Side-chain changes in a minibinder against a DUF2564 family protein

The surface this binder covers is mostly helical: a greasy strip of aliphatic and aromatic side chains, bordered on both sides by charged ones. It belongs to a DUF2564 family protein from Bacillaceae, and the sequence shown may be one domain of it. The binder is a 93-residue minibinder that meets this surface with two strands, a loop and its second helix. Every structure and every binding effect described here is computed; none has been measured.

Target: MTRPSEERYGYNELKQVEMAIKSAEHMVGQATRSMDEGQLQAATQALEDAKKQYYDAFSHQTGVDQAFFEFSSELIDKLSHQLDEARD
Starting binder: SEEEAVEFVEEVTRELLEENGLEDFEVDPSFEMLDENTPVVSVAVTPEAEEDGFLMIFFVDIDGVSEEEIRADVEEKIEMMARAYRKWKRRLQ

Predicted starting complex, target first:
């Protein structure tokens, strides 16, 4: 039996957005610990890929999941800030 | 163990939801591997009483992190969720 949360329309797409964000988070953490320029660029690319997935998912929804997208944007902004500080 | 990590994350999530005044929510945790070497607990949070589209999903790292680090991670996410939820509720009025 599938749990009620998993039966929501668009659940898998939203979950994929969060997976991409978590992957970007790992790449950012790795890059900021090493300060390796190649890893910083890879983390930047992972974050851009997460943003693309975010916007793709957003384009399929018309406000029903607004809170989800606001939460996800805060996570993305935090990662962007961390990368900006590492480059300074 | 996997079961212990899932139970701990769920317990922490429910505790932090209560601390943020969000008591009537379903918490749906699940163990997952993001890749071959990256275990996480996936948490879905939905209101028990509301049928309108509020859903929050987040992932919690459980390998190489202390219980205190897990609690801090979940606390941050629940605080973000609470802000988003309150804003969402106001717009439905």
């Amino acid at each position: 039996m599938t749990r009620p949360s998993e039966e929501r329309y668009g659940y898998n797409e939203l979950k994929q957005v969060e997976m991409a964000i978590k992957s970007a988070e790992h790449m950012v953490g790795q890059a900021t610990r090493s300060m390796d320029e190649g890893q910083l660029q890879a983390a930047t690319q992972a974050l851009e890929d997460a943003k693309k997935q975010y916007y793709d998912a957003f384009s399929h929804q018309t406000g029903v999941d607004q809170a989800f997208f606001e939460f996800s944007s805060e996570l993305i902004d935090k990662l962007s800030h961390q990368l900006d500080e590492a480059r300074d | 163990s996997e079961e212990e990590a899932v139970e701990f994350v769920e317990e922490v999530t429910r505790e932090l939801l209560e601390e943020n005044g969000l008591e009537d929510f379903e918490v749906d945790p699940s163990f997952e591997m993001l890749d071959e070497n990256t275990p996480v607990v996936s948490v879905a949070v939905t209101p028990e009483a509301e049928e309108d589209g509020f859903l929050m999903i987040f992932f919690v790292d459980i390998d190489g992190v202390s219980e205190e680090e897990i609690r801090a991670d979940v606390e941050e996410k629940i605080e973000m969720m609470a802000r988003a939820y309150r804003k969402w509720k106001r717009r439905l009025q």

In the starting model, the binder's third strand lies over the greasy strip. I57 reaches the target's Y11, L14, K15, E18 and F68, while F59 covers K15, E18, M19 and K22. M56 sits against the target's F68 and F71. Around them, binder E32 pairs with K15, D61 with K22, E76 with K78, R83 with E74, and K87 and R91 with E70. Each variant below is compared with the working design, the best found up to that point.

1. What happens to predicted binding with I70M is that it stays put, so the working design is kept. Residue 70, on the binder's second helix, has no steady target contact as isoleucine or as methionine. One greasy side chain replaces another away from the interface, which probably explains the small effect, although F54 moves from the target's A67 to R8.

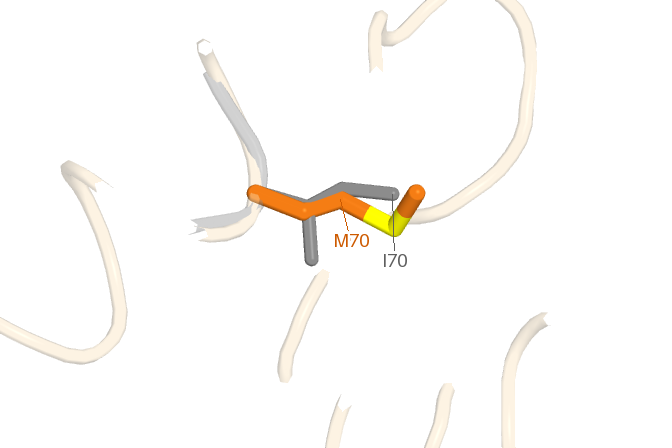
Close-up of I70M, with the old side chain in gray and the new one in orange; no target residue, which would be blue, is close enough to be drawn. Throughout, dashed lines are the polar contacts of just the one model drawn; the text goes by what most predictions agree on, which may be fewer bonds.

2. Here's what L55I does to this binder in the model: it keeps affinity unchanged, and the change is not carried forward. L55 sits in a loop against the target's R8. Isoleucine, equally greasy and of the same size, still packs there and also reaches Y11, so the contact is likely preserved.

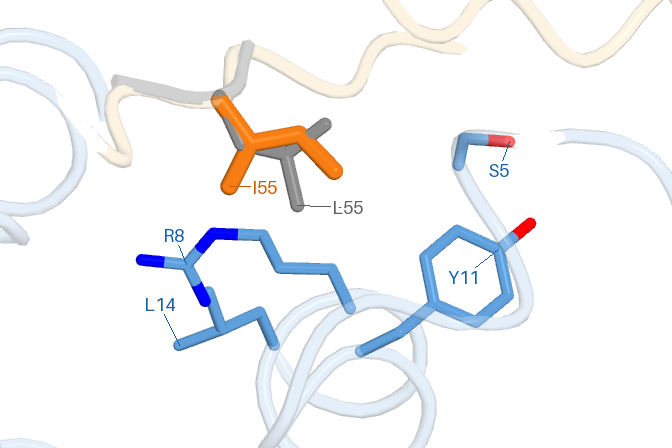
Close-up of L55I beside target residues S5, R8, Y11 and L14.

3. Here R14E, T46I and F54V are examined together. Predicted binding to the target is diminished by them, and the working design stands. Residue 14 touches nothing before or after. I46 gains packing on the target's P4, S5 and R8, while V54 gives up A67 for R8 and L14. Elsewhere, M56 loses F68 and F58 loses F71. The contacts don't show which change is responsible.

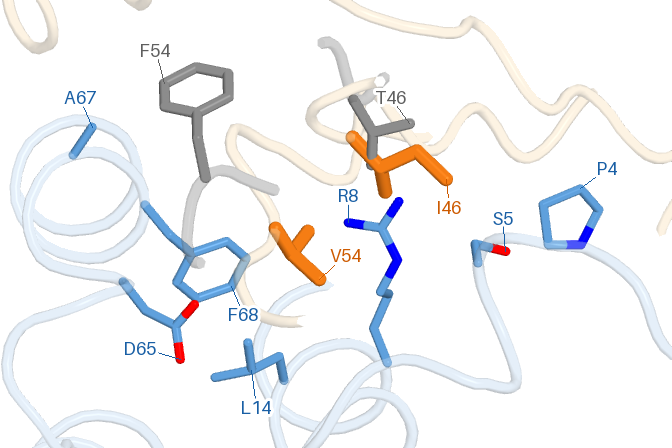
Close-up of T46I and F54V with target residues P4, S5, R8, L14, D65, A67 and F68.

4. F59R is predicted to be strongly detrimental to binding the target, relative to the working design, and is dropped. F59, on the third strand, packs on the target's K15, E18, M19 and K22. The model cannot settle on a position for the arginine. A likely reason is that a positive charge replaces a greasy ring beside two lysines.

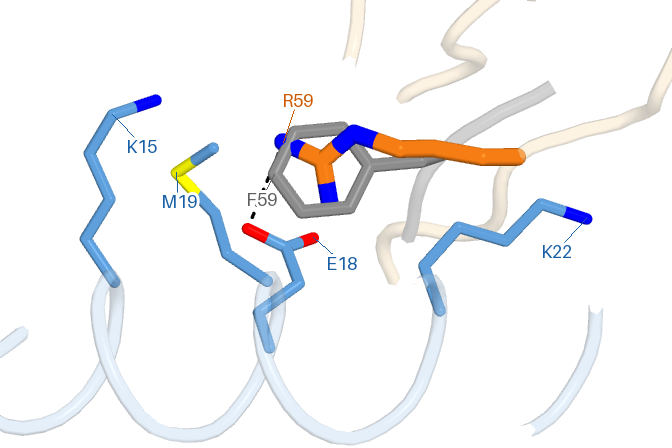
Close-up of F59R with target residues K15, E18, M19 and K22.

5. What happens to predicted binding with E32Q, F54D and R91K is that it stays put, and the working design is unchanged. Q32 swaps a salt bridge with the target's K15 for a hydrogen bond. D54 leaves A67 and comes near D65, a like charge. K91 loses R91's contacts with Q66 and E70. New packing by M56 on A67 and by A84 on E70 may offset these losses.

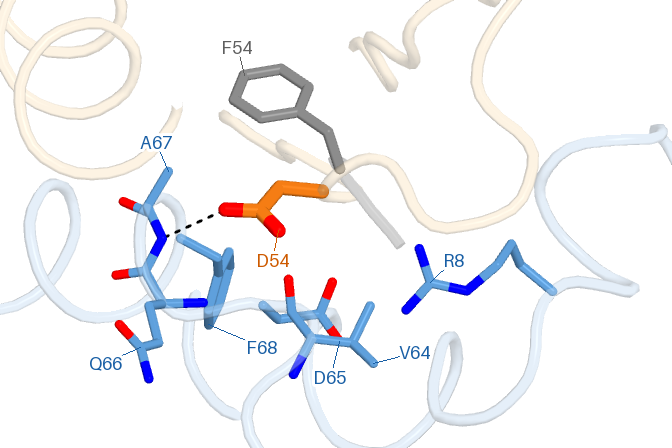
Close-up of F54D with target residues R8, V64, D65, Q66, A67 and F68.

6. Here's what L55R does to this binder in the model: it lowers affinity, so leucine stays. L55 packs on the target's R8; the arginine only grazes Y11 and F68. Putting a charged side chain where a greasy one packed, next to a target arginine, is the probable cost. A new salt bridge from K77 to the target's E25 does not make up for it.

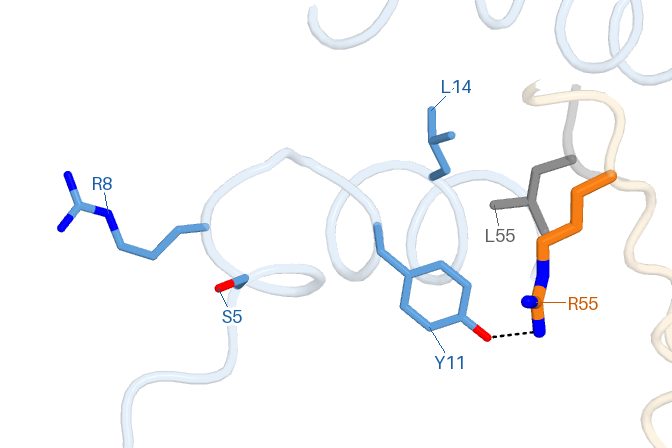
Close-up of L55R with target residues S5, R8, Y11 and L14.

7. Here M56F, E75R and M81V are examined together. Predicted binding to the target is greatly diminished by them, and none is kept. F56 holds the target's F71 and gains A67 but loses F68. Residue 75 has no steady contact either way, and V81 loses M81's light touch on F71. I57 also comes off E18. These modest shifts do not explain so large a drop.

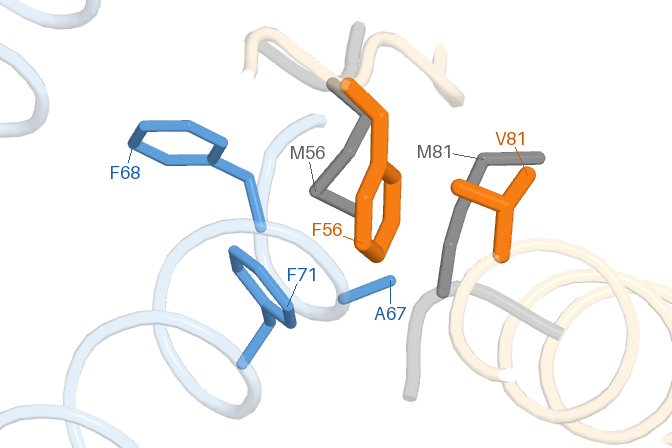
Close-up of M56F and M81V with target residues A67, F68 and F71.

8. The trio E76G, R83L and R91N is predicted to be detrimental to binding the target, relative to the working design, which is retained. All three sit on the second helix, and each removes a charge. Salt bridges to the target's K78, E74 and E70 disappear, and N91 merely brushes Q66. Losing three charge pairs at once is a plausible cause, though their shares cannot be separated.

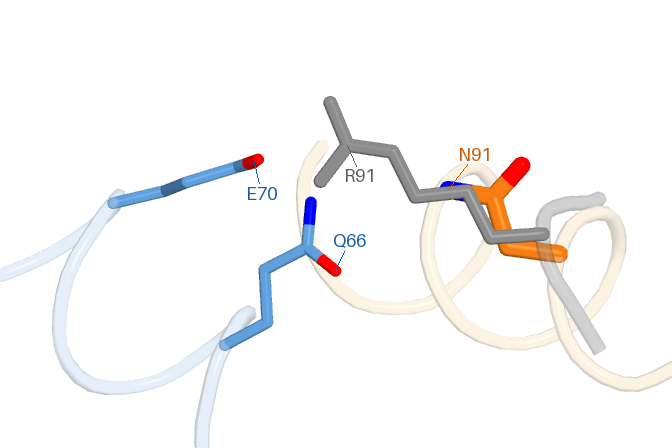
Close-up of R91N with target residues Q66 and E70.

9. What happens to predicted binding with D28K, I57R and R83K is that it goes down sharply, and the working design remains. K28 loses the hydrogen bond to the target's S5, while K83 keeps the salt bridge with E74. R57 pairs with E18 but gives up Y11, L14, K15 and F68, and the whole binder shifts. Placing a charge in the greasy center is the likeliest problem.

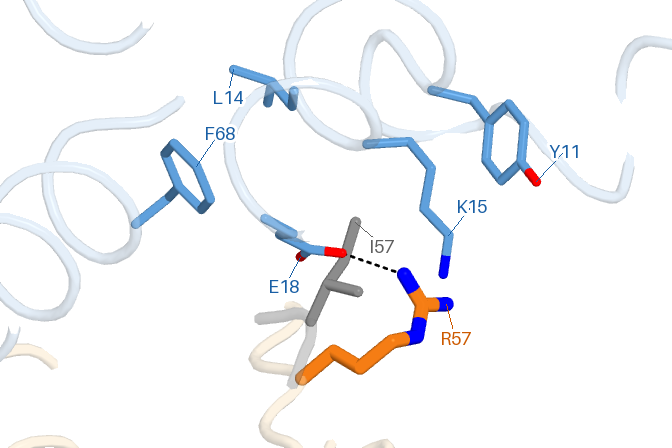
Close-up of I57R with target residues Y11, L14, K15, E18 and F68.

10. Here's what F54Y, D61E and K77E do to this binder in the model: they lower affinity by a wide margin, and all are set aside. Y54 looks well placed, packing on the target's R8, Y11, L14 and F68 and hydrogen bonding to the backbone of S5. E61, however, loses D61's salt bridge with K22, and E77 loses K77's packing on F71. Those losses may outweigh the gains at 54.

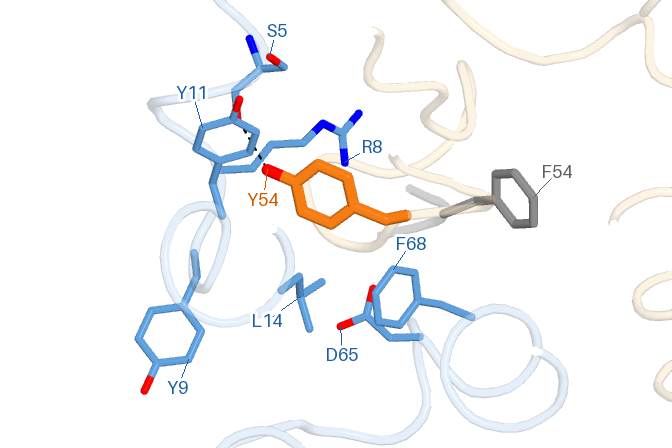
Close-up of F54Y with target residues S5, R8, Y9, Y11, L14, D65 and F68.

11. Here D28M, E50K and E76R are examined together. Predicted binding to the target is diminished by them, so the working design holds. M28 trades a hydrogen bond to the target's S5 for packing on R3. Residue 50 has no steady contact in either form. R76 replaces a salt bridge with K78 by a like charge close to it, a probable contributor.

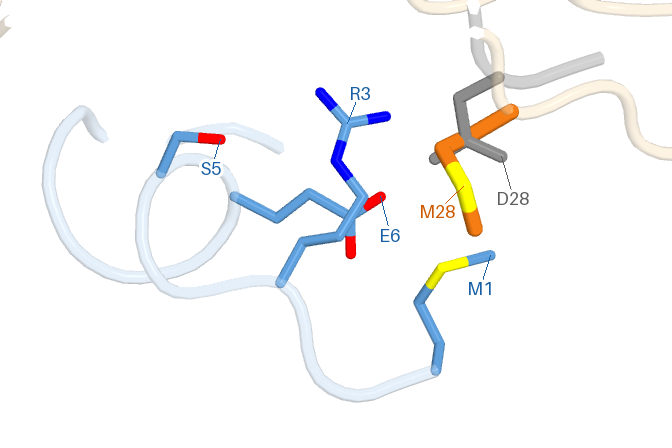
Close-up of D28M with target residues M1, R3, S5 and E6.

12. A84H is predicted to be beneficial for binding the target, relative to the working design, and it is carried forward. On the second helix, A84 packs on the target's A67. The larger, polar and aromatic histidine packs instead on E70 and F71 and hydrogen bonds to E74. That added reach probably accounts for the gain, and M56 now touches A67 as well.

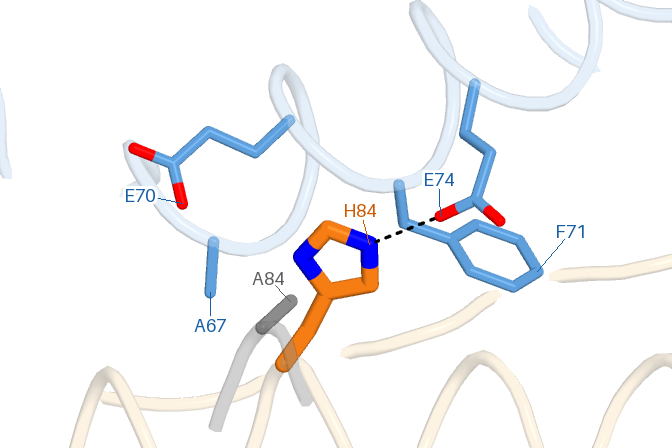
Close-up of A84H with target residues A67, E70, F71 and E74.

13. What happens to predicted binding with W88Y is that it stays put, and the design carrying H84 is kept as it was. W88 packs on the target's A67 from the second helix, and so does the tyrosine. One aromatic ring seems able to stand in for the other, even though M56 loses A67 and F68.

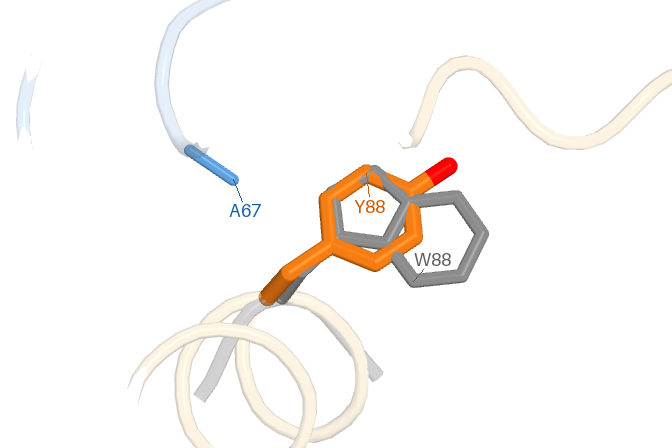
Close-up of W88Y with target residue A67.

14. Here's what E32D, I57D and F58I do to this binder in the model: they lower affinity severely, and none is retained. D32 loses the salt bridge with the target's K15. D57 is left packing only on E18, which has the same charge. Residue 58 has no steady contact before or after. The binder shifts on the target, most likely because an acid now sits in the greasy center.

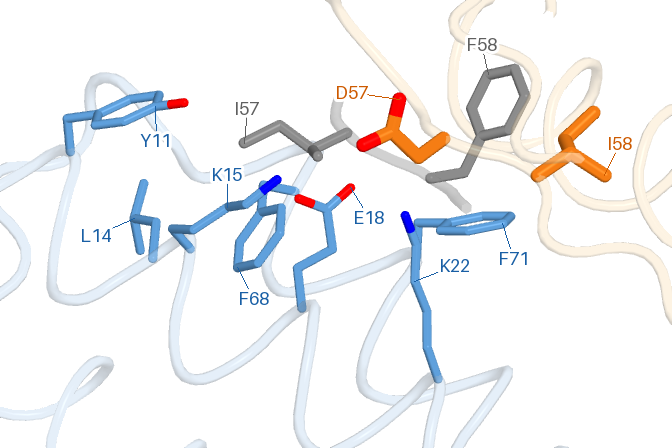
Close-up of I57D and F58I with target residues Y11, L14, K15, E18, K22, F68 and F71.

15. Here S42E, E51P and D73N are examined together. Predicted binding to the target is enhanced by them, and all three join the working design. S42, on the second strand, only grazes K15; E42 forms salt bridges with the target's R3 and K15 and a hydrogen bond to Y11, despite lying near E6. P51 keeps its backbone hydrogen bond to R8, and N73 loses a faint touch on K22. The new charge pairs are the likeliest source of the gain, though the trio is not separated.

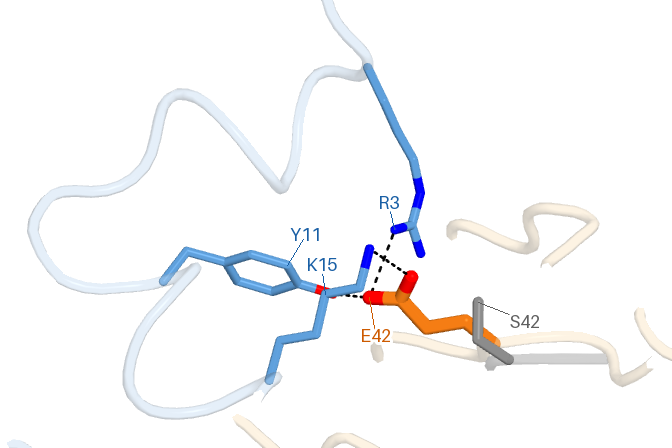
Close-up of S42E with target residues R3, Y11 and K15.

16. L55A is predicted to be detrimental to binding the target, relative to the working design, which keeps its leucine. L55 now packs on the target's R8 and Y11. Alanine loses both and keeps only a backbone-to-backbone hydrogen bond with F68. F54 moves onto S5, R8 and Y11, but the small side chain probably leaves too little greasy contact.

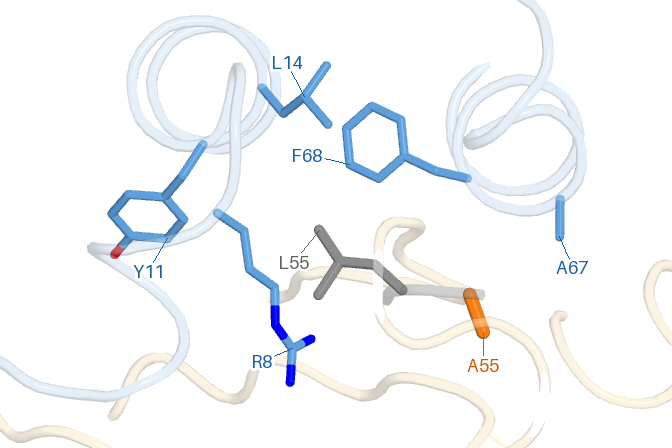
Close-up of L55A with target residues R8, Y11, L14, A67 and F68.

17. What happens to predicted binding with L55A, N73E and W88Y is that it goes down, and the working design is untouched. A55 again loses R8 and Y11. E73 gains a salt bridge with the target's K22 but sits near E25, a like charge, and Y88 packs on Q66 instead of A67. The lost leucine is a likely cause, since L55A alone also lowers predicted binding.

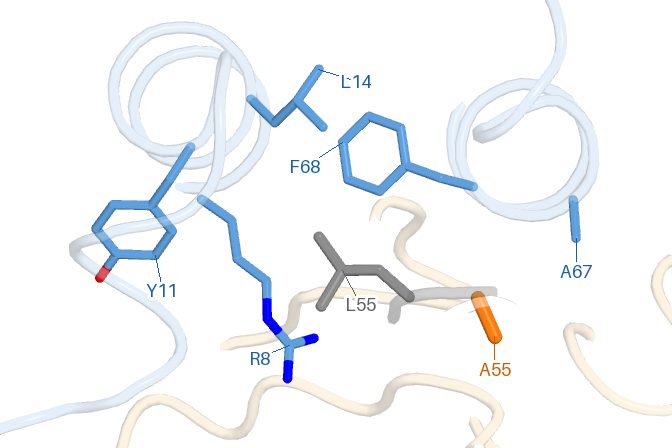
Close-up of L55A, here made alongside N73E and W88Y, with target residues R8, Y11, L14, A67 and F68.

18. Here's what E32D, M56A and M81A do to this binder in the model: they keep affinity unchanged, and the working design carries on without them. D32 keeps the salt bridge with the target's K15. A56 loses A67 and F68 but holds F71, where A81 now packs too. That shared contact with F71 may soften the loss of the methionines.

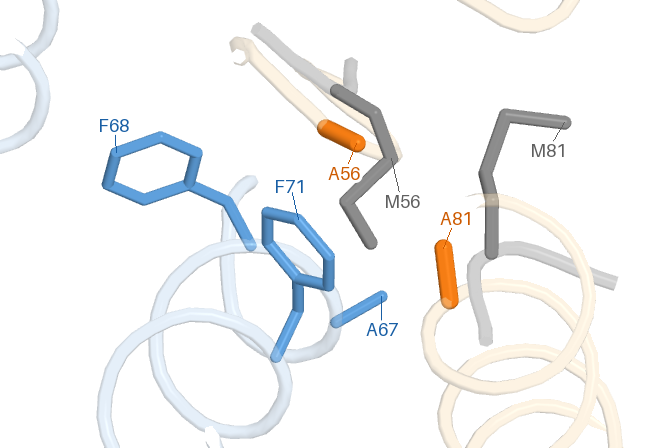
Close-up of M56A and M81A with target residues A67, F68 and F71.

19. Here E42S, M56A and H84A are examined together. Predicted binding to the target is greatly diminished by them, and all are rejected. S42 keeps a hydrogen bond to the target's R3 but loses both salt bridges. A56 loses all its contacts, and A84 still packs on E70 and F71 without the hydrogen bond to E74. Lost charge pairing at 42 probably contributes, but the shares are unresolved.

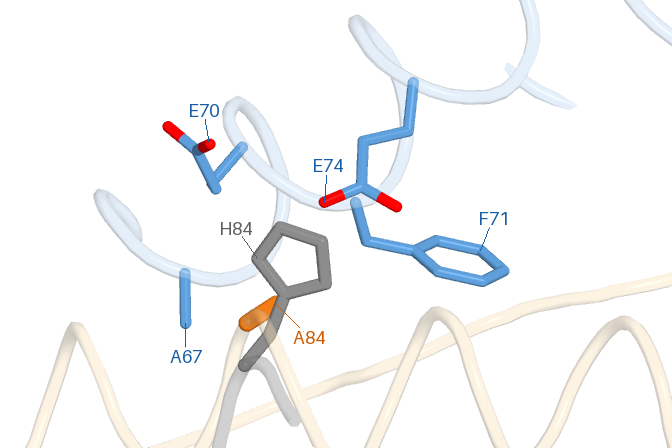
Close-up of H84A with target residues A67, E70, F71 and E74.

The best design overall is therefore the one carrying A84H, S42E, E51P and D73N. It is predicted to bind far better than the starting design, with a confidently modelled interface.

Final binder: SEEEAVEFVEEVTRELLEENGLEDFEVDPSFEMLDENTPVVEVAVTPEAEPDGFLMIFFVDIDGVSEEEIRANVEEKIEMMARHYRKWKRRLQ

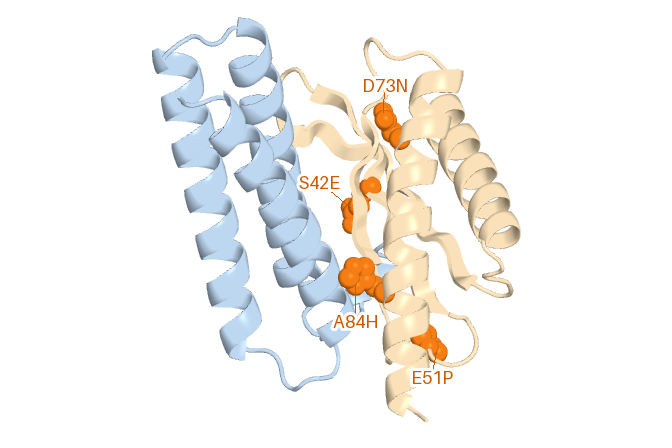
The whole final complex, target in pale blue and binder in pale orange, with the side chains that differ from the start shown as orange spheres.

What this target wants, as far as the predictions go, is a greasy center with matched charges around it. At F59, the predictions favor keeping the aromatic ring over arginine. At I57 they favor a greasy side chain: both charged replacements came with large predicted losses and a shifted binder, though always alongside other changes. Position 55 needs a greasy side chain of some size, since isoleucine serves as well as leucine while alanine and arginine do not. Position 88 accepts tryptophan or tyrosine.

Around the edge, histidine at 84 is favored near the target's E70, F71 and E74. An acid at 42 suits R3 and K15, although it was only tested in company. An acid at 76 looks worth keeping opposite K78, again without a test on its own. E32 is more forgiving, since glutamine and aspartate each appear in a variant with unchanged predicted binding. Evidence at 54 and 56 is mixed, because their changes always came in groups.

The predictions advise against charges in the greasy center, against shrinking L55, and against stripping several charge pairs from the second helix at once. They also warn that a new contact, even a salt bridge, need not repay the packing lost to make it.